# Reading a nanobody's interface with a thioredoxin-like protein

The starting design is a 124-residue nanobody that sits across strands, loops and a helical patch on its target, a thioredoxin-like domain-containing protein from Actinomycetes. All structures and outcomes here are computed predictions, untested by experiment.

Target sequence: MIETSNQYSGQDHTGQKTVRVRASELIGRSWLNTGEKSLDLQALRGKIVILDFWTLCCINCLHVLDELRPLEEEFSDVLVTVGVHSPKFEHEADPVALAAAVDRYDIKHPVLDDPELTTWQAYTARAWPTLVVIDPEGYIMAHLSGEGHVQGLTSLVRELVAEHEEKGTLHRGDGPYVPRP

Starting design: ELQLVESGGGLVQAGGSLTVSCAASGRTSGIYGMGWSRQAPGKERELVAGIDRDGKTYYADSVKGRFTISRDNAKNTLYLQMNSLKPEDTAMYYCAAVRGTPSGNGYIVRKLYWGQGTQVTVSG

Computed backbone of the complex, before any changes:
């Protein structure tokens, strides 16, 4: 009997069993930069997703926002970045403060407002920033803390594009949301 | 369009108190949160206090315990009561509002609006 709802058994090239972790749903108070609709994992199926867990007063988080921009541009037809705003201090949970930060830092990708740290906890984030990569089938492929991961993320995204294009699970094209102008 | 107009700024001595107000008019439906920011000469704008649609309040550490945000929904007016003022509180104070629409159990944020500001100057 399967004891966990978010895990599957699989095998690597050596025949050794591996465990894949199903991404948890994205839950929060509001969405920014999605146009007419909120996002969920069903809408994101077929895309590579990077969750960027950040908070608006975090210098290292702001560095990661900038580090991700070239990656977002290079893979714009297959990659969706979702900022998950995860307050460290009480005042960062202010909805006006988040909206102002998104404007100030020219964040174009979707942002989930997570003032109760619901999504943060579901993804076991423990530090700001934390990056999580979700493949086109909805499984977690990476969980990284800190800045400076862009080179490794680029390599992983390229591998996922090749793999999921061959499998037929990658959906190229415009994202499931209306981009911020 | 939603319009925000601040008033009540002025010159006050250190240790004194002042209330600034923000009148919201025009398209006021869907306001999801309101707040106050400030910008001193040569500095970046910083958020100092906020209030959401459920009445929960938020304060920057630099003003917590000294400033109180409140609103009068009947008048569509936001207030910031500033006590124990310091020269460091000298700034242009801007009212802000974010409008959103419901989606599921949450909101989709539509637009952030700013007022033109009211000057607060703390001497001494």
């Amino acid at each position: 009997m399967i004891e966990t709802s978010n895990q599957y058994s699989g095998q690597d090239h050596t025949g050794q069993k591996t465990v894949r972790v199903r991404a948890s749903e994205l839950i929060g108070r509001s969405w920014l930069n999605t146009g007419e609709k909120s996002l969920d994992l069903q809408a994101l199926r077929g895309k590579i997703v990077i969750l960027d867990f950040w908070t608006l007063c975090c210098i290292n988080c702001l560095h990661v926002l900038d580090e991700l921009r070239p990656l977002e541009e290079e893979f714009s037809d297959v990659l969706v970045t979702v900022g998950v705003h995860s307050p460290k201090f009480e005042h960062e949970a202010d909805p006006v403060a988040l909206a102002a930060a998104v404007d100030r830092y020219d964040i174009k990708h979707p942002v989930l407002d997570d003032p109760e740290l619901t999504t943060w906890q579901a993804y076991t984030a423990r530090a700001w920033p934390t990056l999580v990569v979700i493949d086109p089938e909805g499984y977690i492929m990476a969980h990284l803390s800190g800045e400076g991961h862009v080179q490794g993320l680029t390599s992983l995204v390229r591998e996922l594009v090749a793999e999921h294009e061959e499998k037929g699970t990658l959906h190229r094209g415009d994202g499931p949301y209306v981009p911020r102008p | 369009e939603l319009q925000l107009v601040e008033s009540g700024g002025g010159l006050v001595q250190a240790g004194g108190s002042l209330t600034v107000s923000c009148a919201a008019s025009g398209r006021t439906s869907g306001i999801y949160g309101m707040g106050w920011s400030r910008q001193a000469p040569g500095k970046e704008r910083e958020l100092v206090a906020g209030i959401d649609r459920d009445g929960k309040t938020y304060y920057a550490d630099s003003v917590k315990g000294r400033f109180t945000i409140s609103r009068d929904n009947a008048k569509n007016t936001l207030y910031l009561q500033m006590n124990s003022l310091k020269p460091e509180d000298t700034a242009m104070y801007y009212c802000a509002a974010v409008r959103g629409t419901p989606s599921g159990n949450g909101y989709i944020v539509r637009k952030l609006y700013w007022g033109q500001g009211t000057q607060v100057t703390v001497s001494g």

Numbering runs sequentially along each chain, with no antibody scheme, and residues are the binder's unless marked as the target's.

In CDR3, Tyr107 and Val109 pair their backbones with the target strand carrying Arg29 and Trp31, while Leu112 rests on target Ala99 and Ala100. Tyr32, Asp52, Tyr58 and Val98 surround target Pro95. From the framework, Glu44 forms a salt bridge with target Arg104. Each candidate is built on, and compared with, the best design so far: the incumbent.

## Glutamine in place of Gly106

Q: Gly106 in CDR3 only grazes target Arg29. Is glutamine here bad news for binding?

A: No, it is predicted to be good news, and this candidate becomes the incumbent. Gln106 lies against target Arg29 and hydrogen-bonds to target Trp31 and the backbone of target Gly28. A side chain probably fills space that glycine leaves empty.

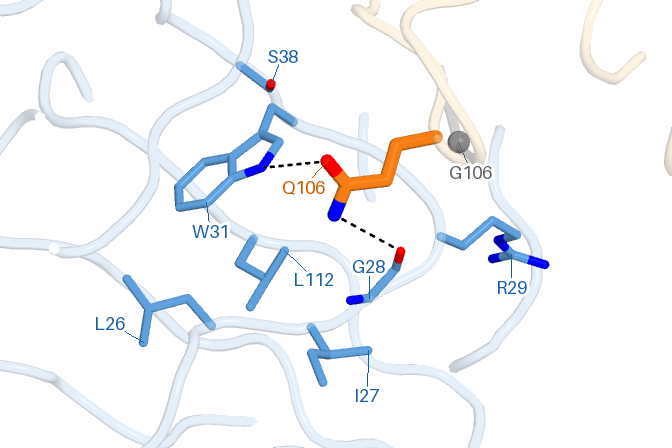
Glutamine (orange) in place of Gly106 (gray), with target residues including Gly28, Arg29 and Trp31 (blue). Throughout, dashed lines are the polar contacts of just the one model drawn; the discussion ignores those that don't recur across predictions.

## Tryptophan in place of Ile108, valine in place of Leu112

Q: In CDR3, Ile108 touches target Lys37 and Ser38, and Leu112 covers the target's two alanines. Do tryptophan and valine, respectively, damage the interface?

A: Yes, predicted binding suffers badly, and the incumbent stays. No reliable pose emerges, so contacts cannot explain the loss. Tryptophan may be too bulky, valine too short, or both.

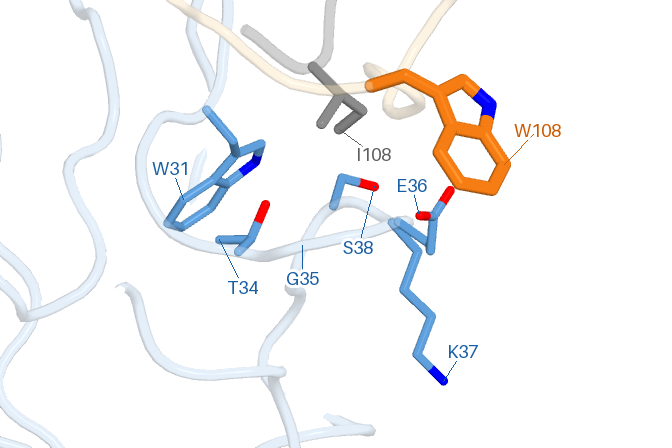
Tryptophan in place of Ile108, overlaid on the earlier pose near target Trp31, Lys37 and Ser38.

## Glutamate in place of Ile108

Q: Does the nanobody bind better with glutamate in place of Ile108, against target Lys37 and Ser38?

A: No, it is predicted to bind far worse. Glu108 touches target Glu36 and hydrogen-bonds to the backbone of target Ser38, but Arg110 loses its bond to target Gly35 and Val109 its packing on target Trp31. Placing an acid beside another acid probably costs more than the new bond returns.

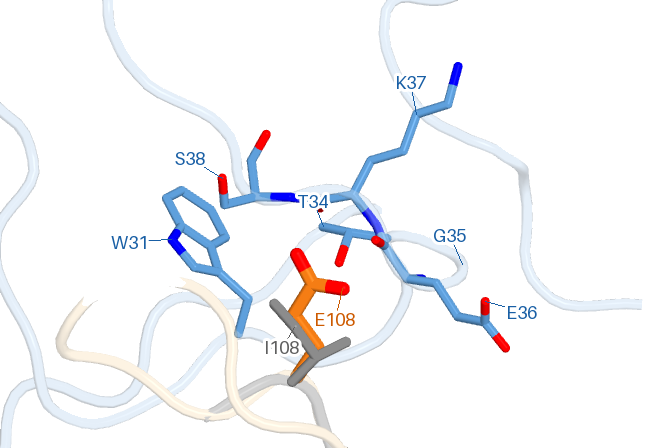
Glutamate in place of Ile108, with target Glu36, Lys37 and Ser38.

## Asparagine in place of Tyr58

Q: Tyr58 in CDR2 spreads over target His91, Ala93, Asp94 and Pro95, and hydrogen-bonds to target Arg29. Is asparagine worth trying?

A: Probably not; binding is predicted to fall. Asn58 keeps target His91 and hydrogen-bonds to target Asp94, but no longer reaches target Arg29, Ala93 or Pro95. The ring's broad coverage seems useful.

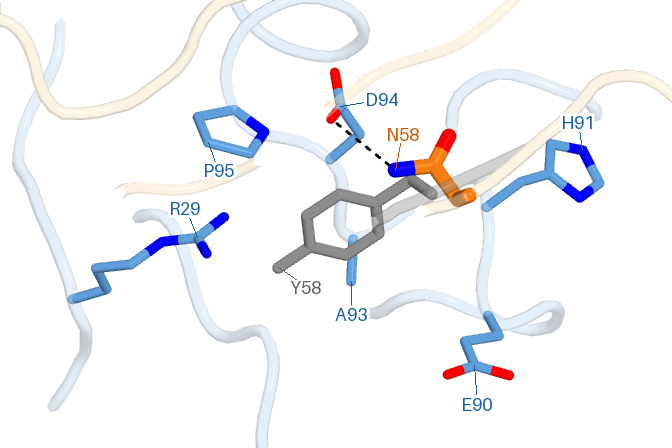
Asparagine in place of Tyr58, with target His91, Asp94 and Pro95.

## Aspartate in place of Tyr59, methionine in place of Leu112

Q: Tyr59 in CDR2 brushes target His91, and Leu112 sits on target Ala99 and Ala100. With aspartate at 59 and methionine at 112, should we expect improvement?

A: No, expect a decline. Met112 adds target Val96 and Asp59 remains peripheral, but neighboring Tyr58 loses target His91. Either the new charge or methionine's flexibility could be responsible.

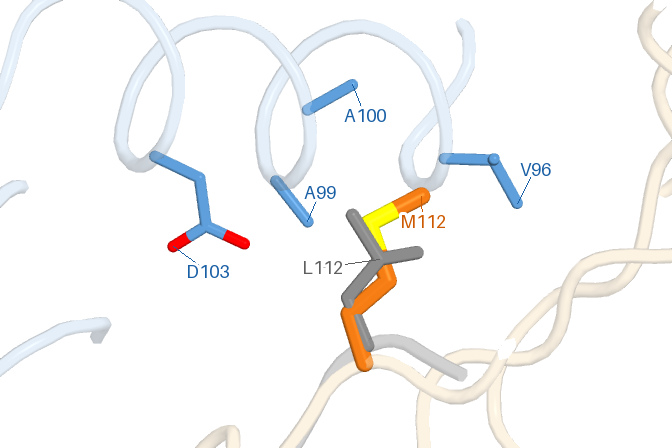
Methionine in place of Leu112, with target Val96, Ala99 and Ala100.

## Asparagine in place of Asp52, valine in place of Tyr107

Q: Asp52 in CDR2 touches target Pro95, while Tyr107 pairs with the target strand and leans on its Ser30. Do asparagine at 52 and valine at 107 harm the interface?

A: Yes, modelled binding drops sharply. The pose shifts, and neither new residue holds a steady contact. Losing the strand pairing may remove an anchor, though either swap could set that off.

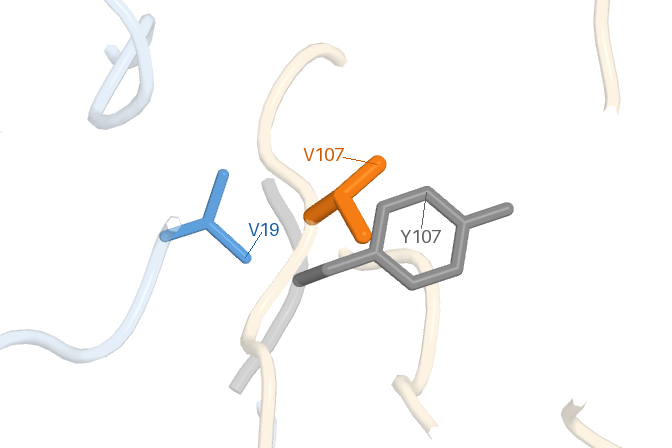
Valine in place of Tyr107 near target Val19, with the old binder overlaid on the new pose.

## Isoleucine in place of Val109, glutamate in place of Arg110

Q: Val109 touches target Trp31 and Leu32. Arg110 makes a salt bridge with target Glu36 and a hydrogen bond to the backbone of target Gly35. Is binding better with isoleucine at 109 and glutamate at 110?

A: Yes, it is predicted to be better, and both swaps enter the incumbent. Ile109 keeps the backbone pairing and adds target Ser30, while Glu110 has no stable partner. Ile108 gains target Trp31 and Glu36, and framework Arg45 gains a backbone hydrogen bond to target Arg104. Closer packing may outweigh the lost salt bridge, but neither swap can be credited alone.

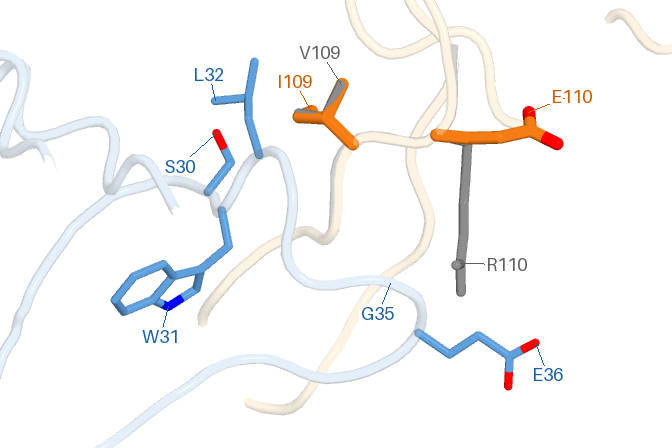
Isoleucine in place of Val109 and glutamate in place of Arg110, with target Ser30, Trp31, Leu32 and Glu36.

## Valine in place of Tyr32, leucine in place of Gln106

Q: Tyr32 in CDR1 rests on target Arg29 and Pro95, and Gln106 hydrogen-bonds to target Gly28 and Trp31. Are valine at 32 and leucine at 106 worth it?

A: Not for binding; little change is expected, and the incumbent stays. Val32 hardly reaches target Pro95, and Leu106 trades the hydrogen bonds for packing on target Trp31. Neither old side chain appears essential.

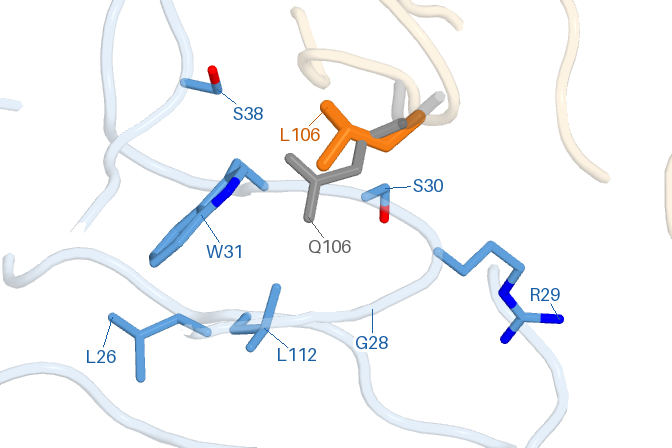
Leucine in place of Gln106, with target Gly28, Arg29 and Trp31.

## Asparagine in place of Leu112

Q: If we put asparagine in place of Leu112, over target Ala99 and Ala100, should the binder improve?

A: No, a decline is predicted. Asn112 keeps only target Ala99, and both Ile108 and Ile109 lose their packing on target Trp31. A polar amide is probably a poor partner for alanine methyl groups.

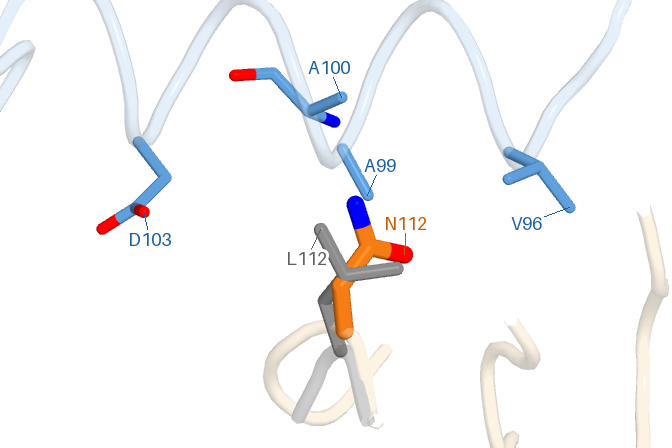
Asparagine in place of Leu112, with target Ala99 and Ala100.

## Leucine in place of Ile108

Q: Ile108 now touches target Trp31, Glu36, Lys37 and Ser38. Is leucine here bad news?

A: No, the prediction is neither good nor bad, so isoleucine stays. Leu108 meets the same residues, suggesting that a nonpolar side chain of this size fits with either branching pattern.

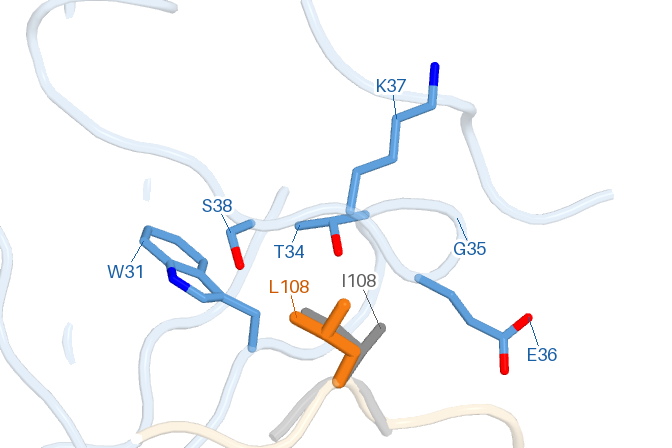
Leucine in place of Ile108, with target Trp31, Glu36, Lys37 and Ser38.

## Histidine in place of Leu112

Q: Does histidine in place of Leu112, facing target Ala99 and Ala100, damage the interface?

A: Yes, computed binding suffers greatly. His112 touches target Ala99 and Asp103 but leaves target Ala100, and Arg45 loses its bond to target Arg104. A flat, polar ring seems ill suited to this small nonpolar patch.

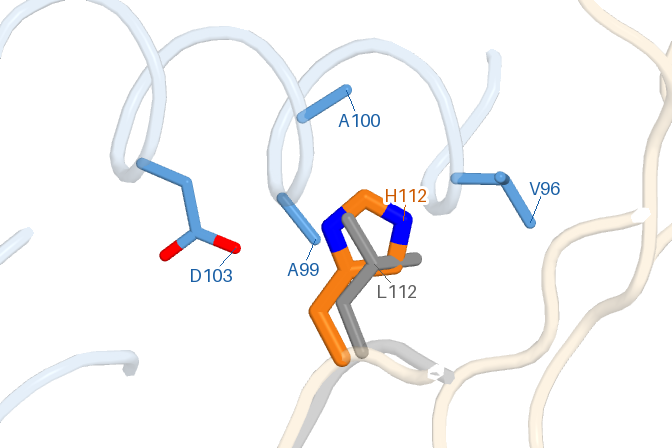
Histidine in place of Leu112, with target Ala99, Ala100 and Asp103.

## Threonine in place of Tyr107, tyrosine in place of Ile108

Q: Tyr107 pairs with target Arg29 and Trp31, and Ile108 spans target Trp31 and the nearby loop. Is binding better with threonine at 107 and tyrosine at 108?

A: No, it is predicted to be much worse. Thr107 loses the backbone bond to target Arg29, and Tyr108 moves to target Thr34 and Gly35. The ring may not fit where isoleucine does, although threonine could share the blame.

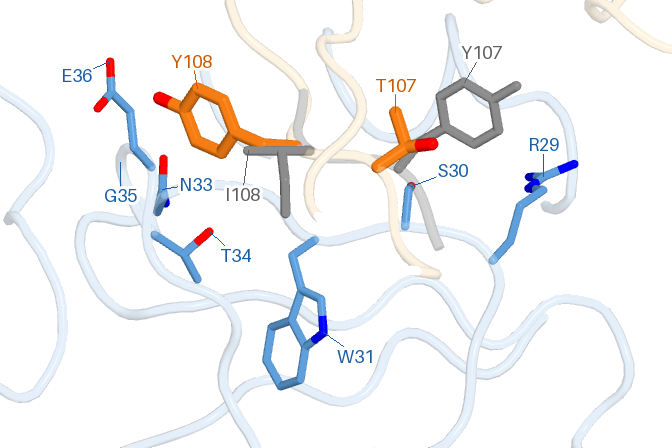
Threonine in place of Tyr107 and tyrosine in place of Ile108, with target Arg29, Trp31, Thr34 and Gly35.

## Leucine in place of Gln106

Q: Gln106 hydrogen-bonds to target Gly28 and Trp31. Is leucine worthwhile as a lone swap?

A: No real change in binding is expected, so glutamine stays. Leu106 gives up those bonds and lies against target Trp31. Glutamine's advantage over glycine may therefore come from filling space or steadying the loop, more than from polarity.

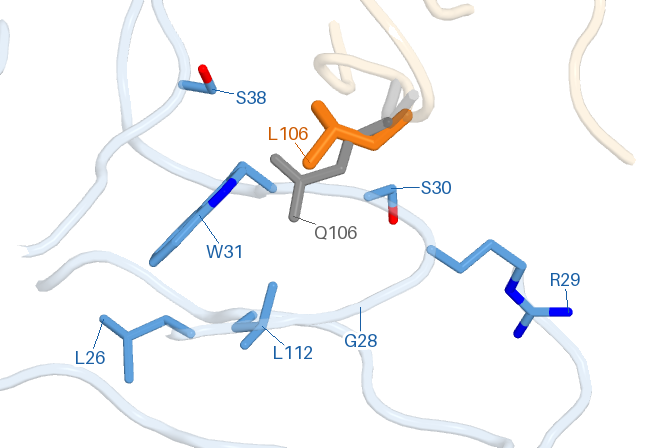
Leucine in place of Gln106, with target Gly28, Ser30 and Trp31.

## Isoleucine in place of Tyr58

Q: Tyr58 covers target His91, Ala93, Asp94 and Pro95. Should we expect a gain from isoleucine?

A: No, expect weaker binding. Ile58 misses target Ala93 and Pro95, Asp52 loses a salt bridge with target Arg29, and framework Leu47 loses target Ala97. Nonpolar character alone apparently does not replace the ring's reach.

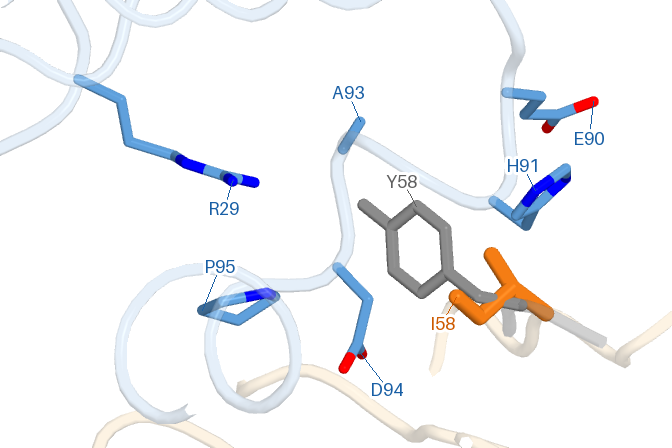
Isoleucine in place of Tyr58, with target His91, Ala93, Asp94 and Pro95.

## Asparagine in place of Tyr58, valine in place of Ile108

Q: Tyr58 covers that same patch, and Ile108 meets target Trp31 and the loop beside it. Are asparagine at 58 and valine at 108 bad news together?

A: No, predicted binding is about level, and the incumbent stays. Asn58 loses target Ala93 and Pro95, and Val108 loses target Trp31, but Ser103 in CDR3 gains hydrogen bonds to target Ser38. These may offset the cost seen earlier with asparagine alone, though the incumbent has also changed since then.

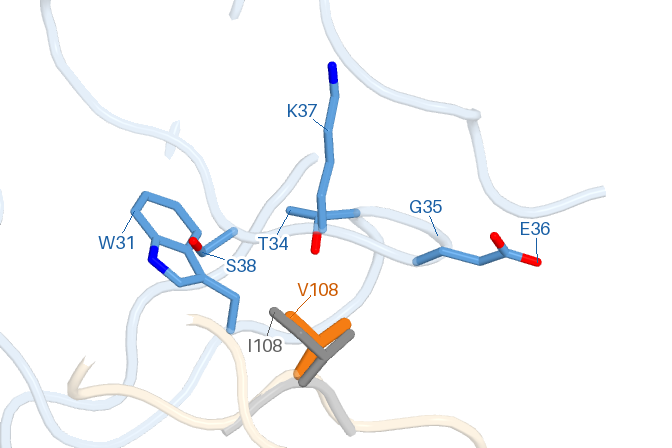
Valine in place of Ile108, with target Trp31, Glu36, Lys37 and Ser38.

## Phenylalanine in place of Ile109

Q: Ile109 lies along target Ser30, Trp31 and Leu32. Does phenylalanine hurt the interface?

A: No, binding is predicted to hold about steady, and isoleucine stays. Phe109 keeps the backbone bond and reaches target Pro95, but both it and Ile108 stop packing against target Trp31. Gains and losses seem to cancel.

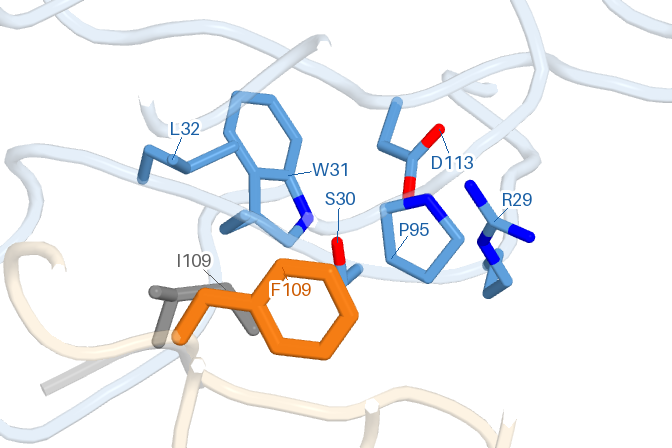
Phenylalanine in place of Ile109, with target Ser30, Trp31, Leu32 and Pro95.

## Arginine in place of Tyr59, tryptophan in place of Tyr107

Q: Tyr59 skims target His91, and Tyr107 pairs with target Arg29 and Trp31. Is binding better with arginine at 59 and tryptophan at 107?

A: No, it is predicted to be about the same, and neither swap is kept. Arg59 stays at the margin, and Trp107 preserves the backbone pairing, which probably explains the tolerance.

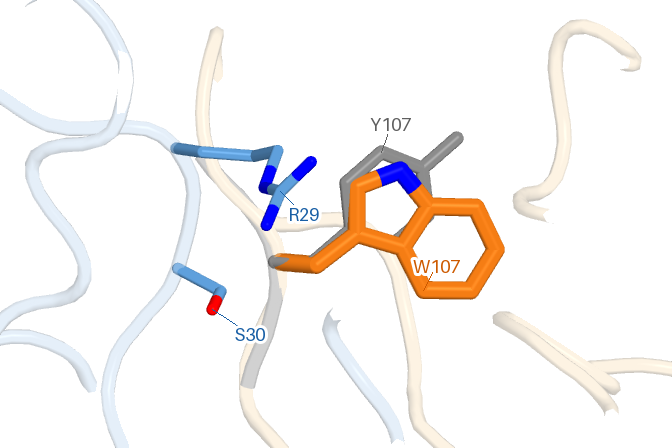
Tryptophan in place of Tyr107, with target Arg29 and Ser30.

## The final design and what the target wants

The best design carries glutamine in place of Gly106, isoleucine in place of Val109 and glutamate in place of Arg110. It is predicted to be far better than the start, with a confidently modelled interface.

Final design: ELQLVESGGGLVQAGGSLTVSCAASGRTSGIYGMGWSRQAPGKERELVAGIDRDGKTYYADSVKGRFTISRDNAKNTLYLQMNSLKPEDTAMYYCAAVRGTPSGNQYIIEKLYWGQGTQVTVSG

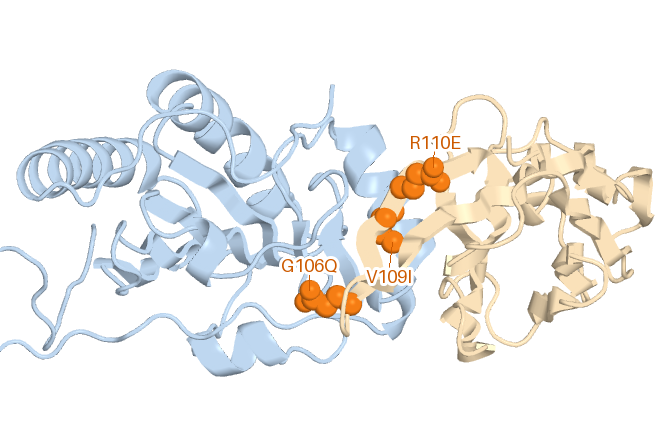
The final complex, with the target pale blue, the binder pale orange and the changed side chains as orange spheres.

The predictions favor a CDR3 whose backbone, at 107 and 109, pairs with the target strand at Arg29 and Trp31. Tyrosine or tryptophan serves at 107, and a sizeable nonpolar residue, isoleucine or phenylalanine, at 109. Position 106 benefits from a side chain, whether glutamine or leucine. Position 108 suits isoleucine or leucine, while the salt bridge from 110 is dispensable, at least alongside Ile109.

On the target's helical patch, the predictions favor leucine at 112 over the two alanines and tyrosine at 58 reaching to target Pro95. They argue against polar residues at 112, glutamate at 108, and shrinking Tyr58 on its own. Large rings at 108 and small branched residues at 107 also look risky, though that evidence comes only from paired swaps.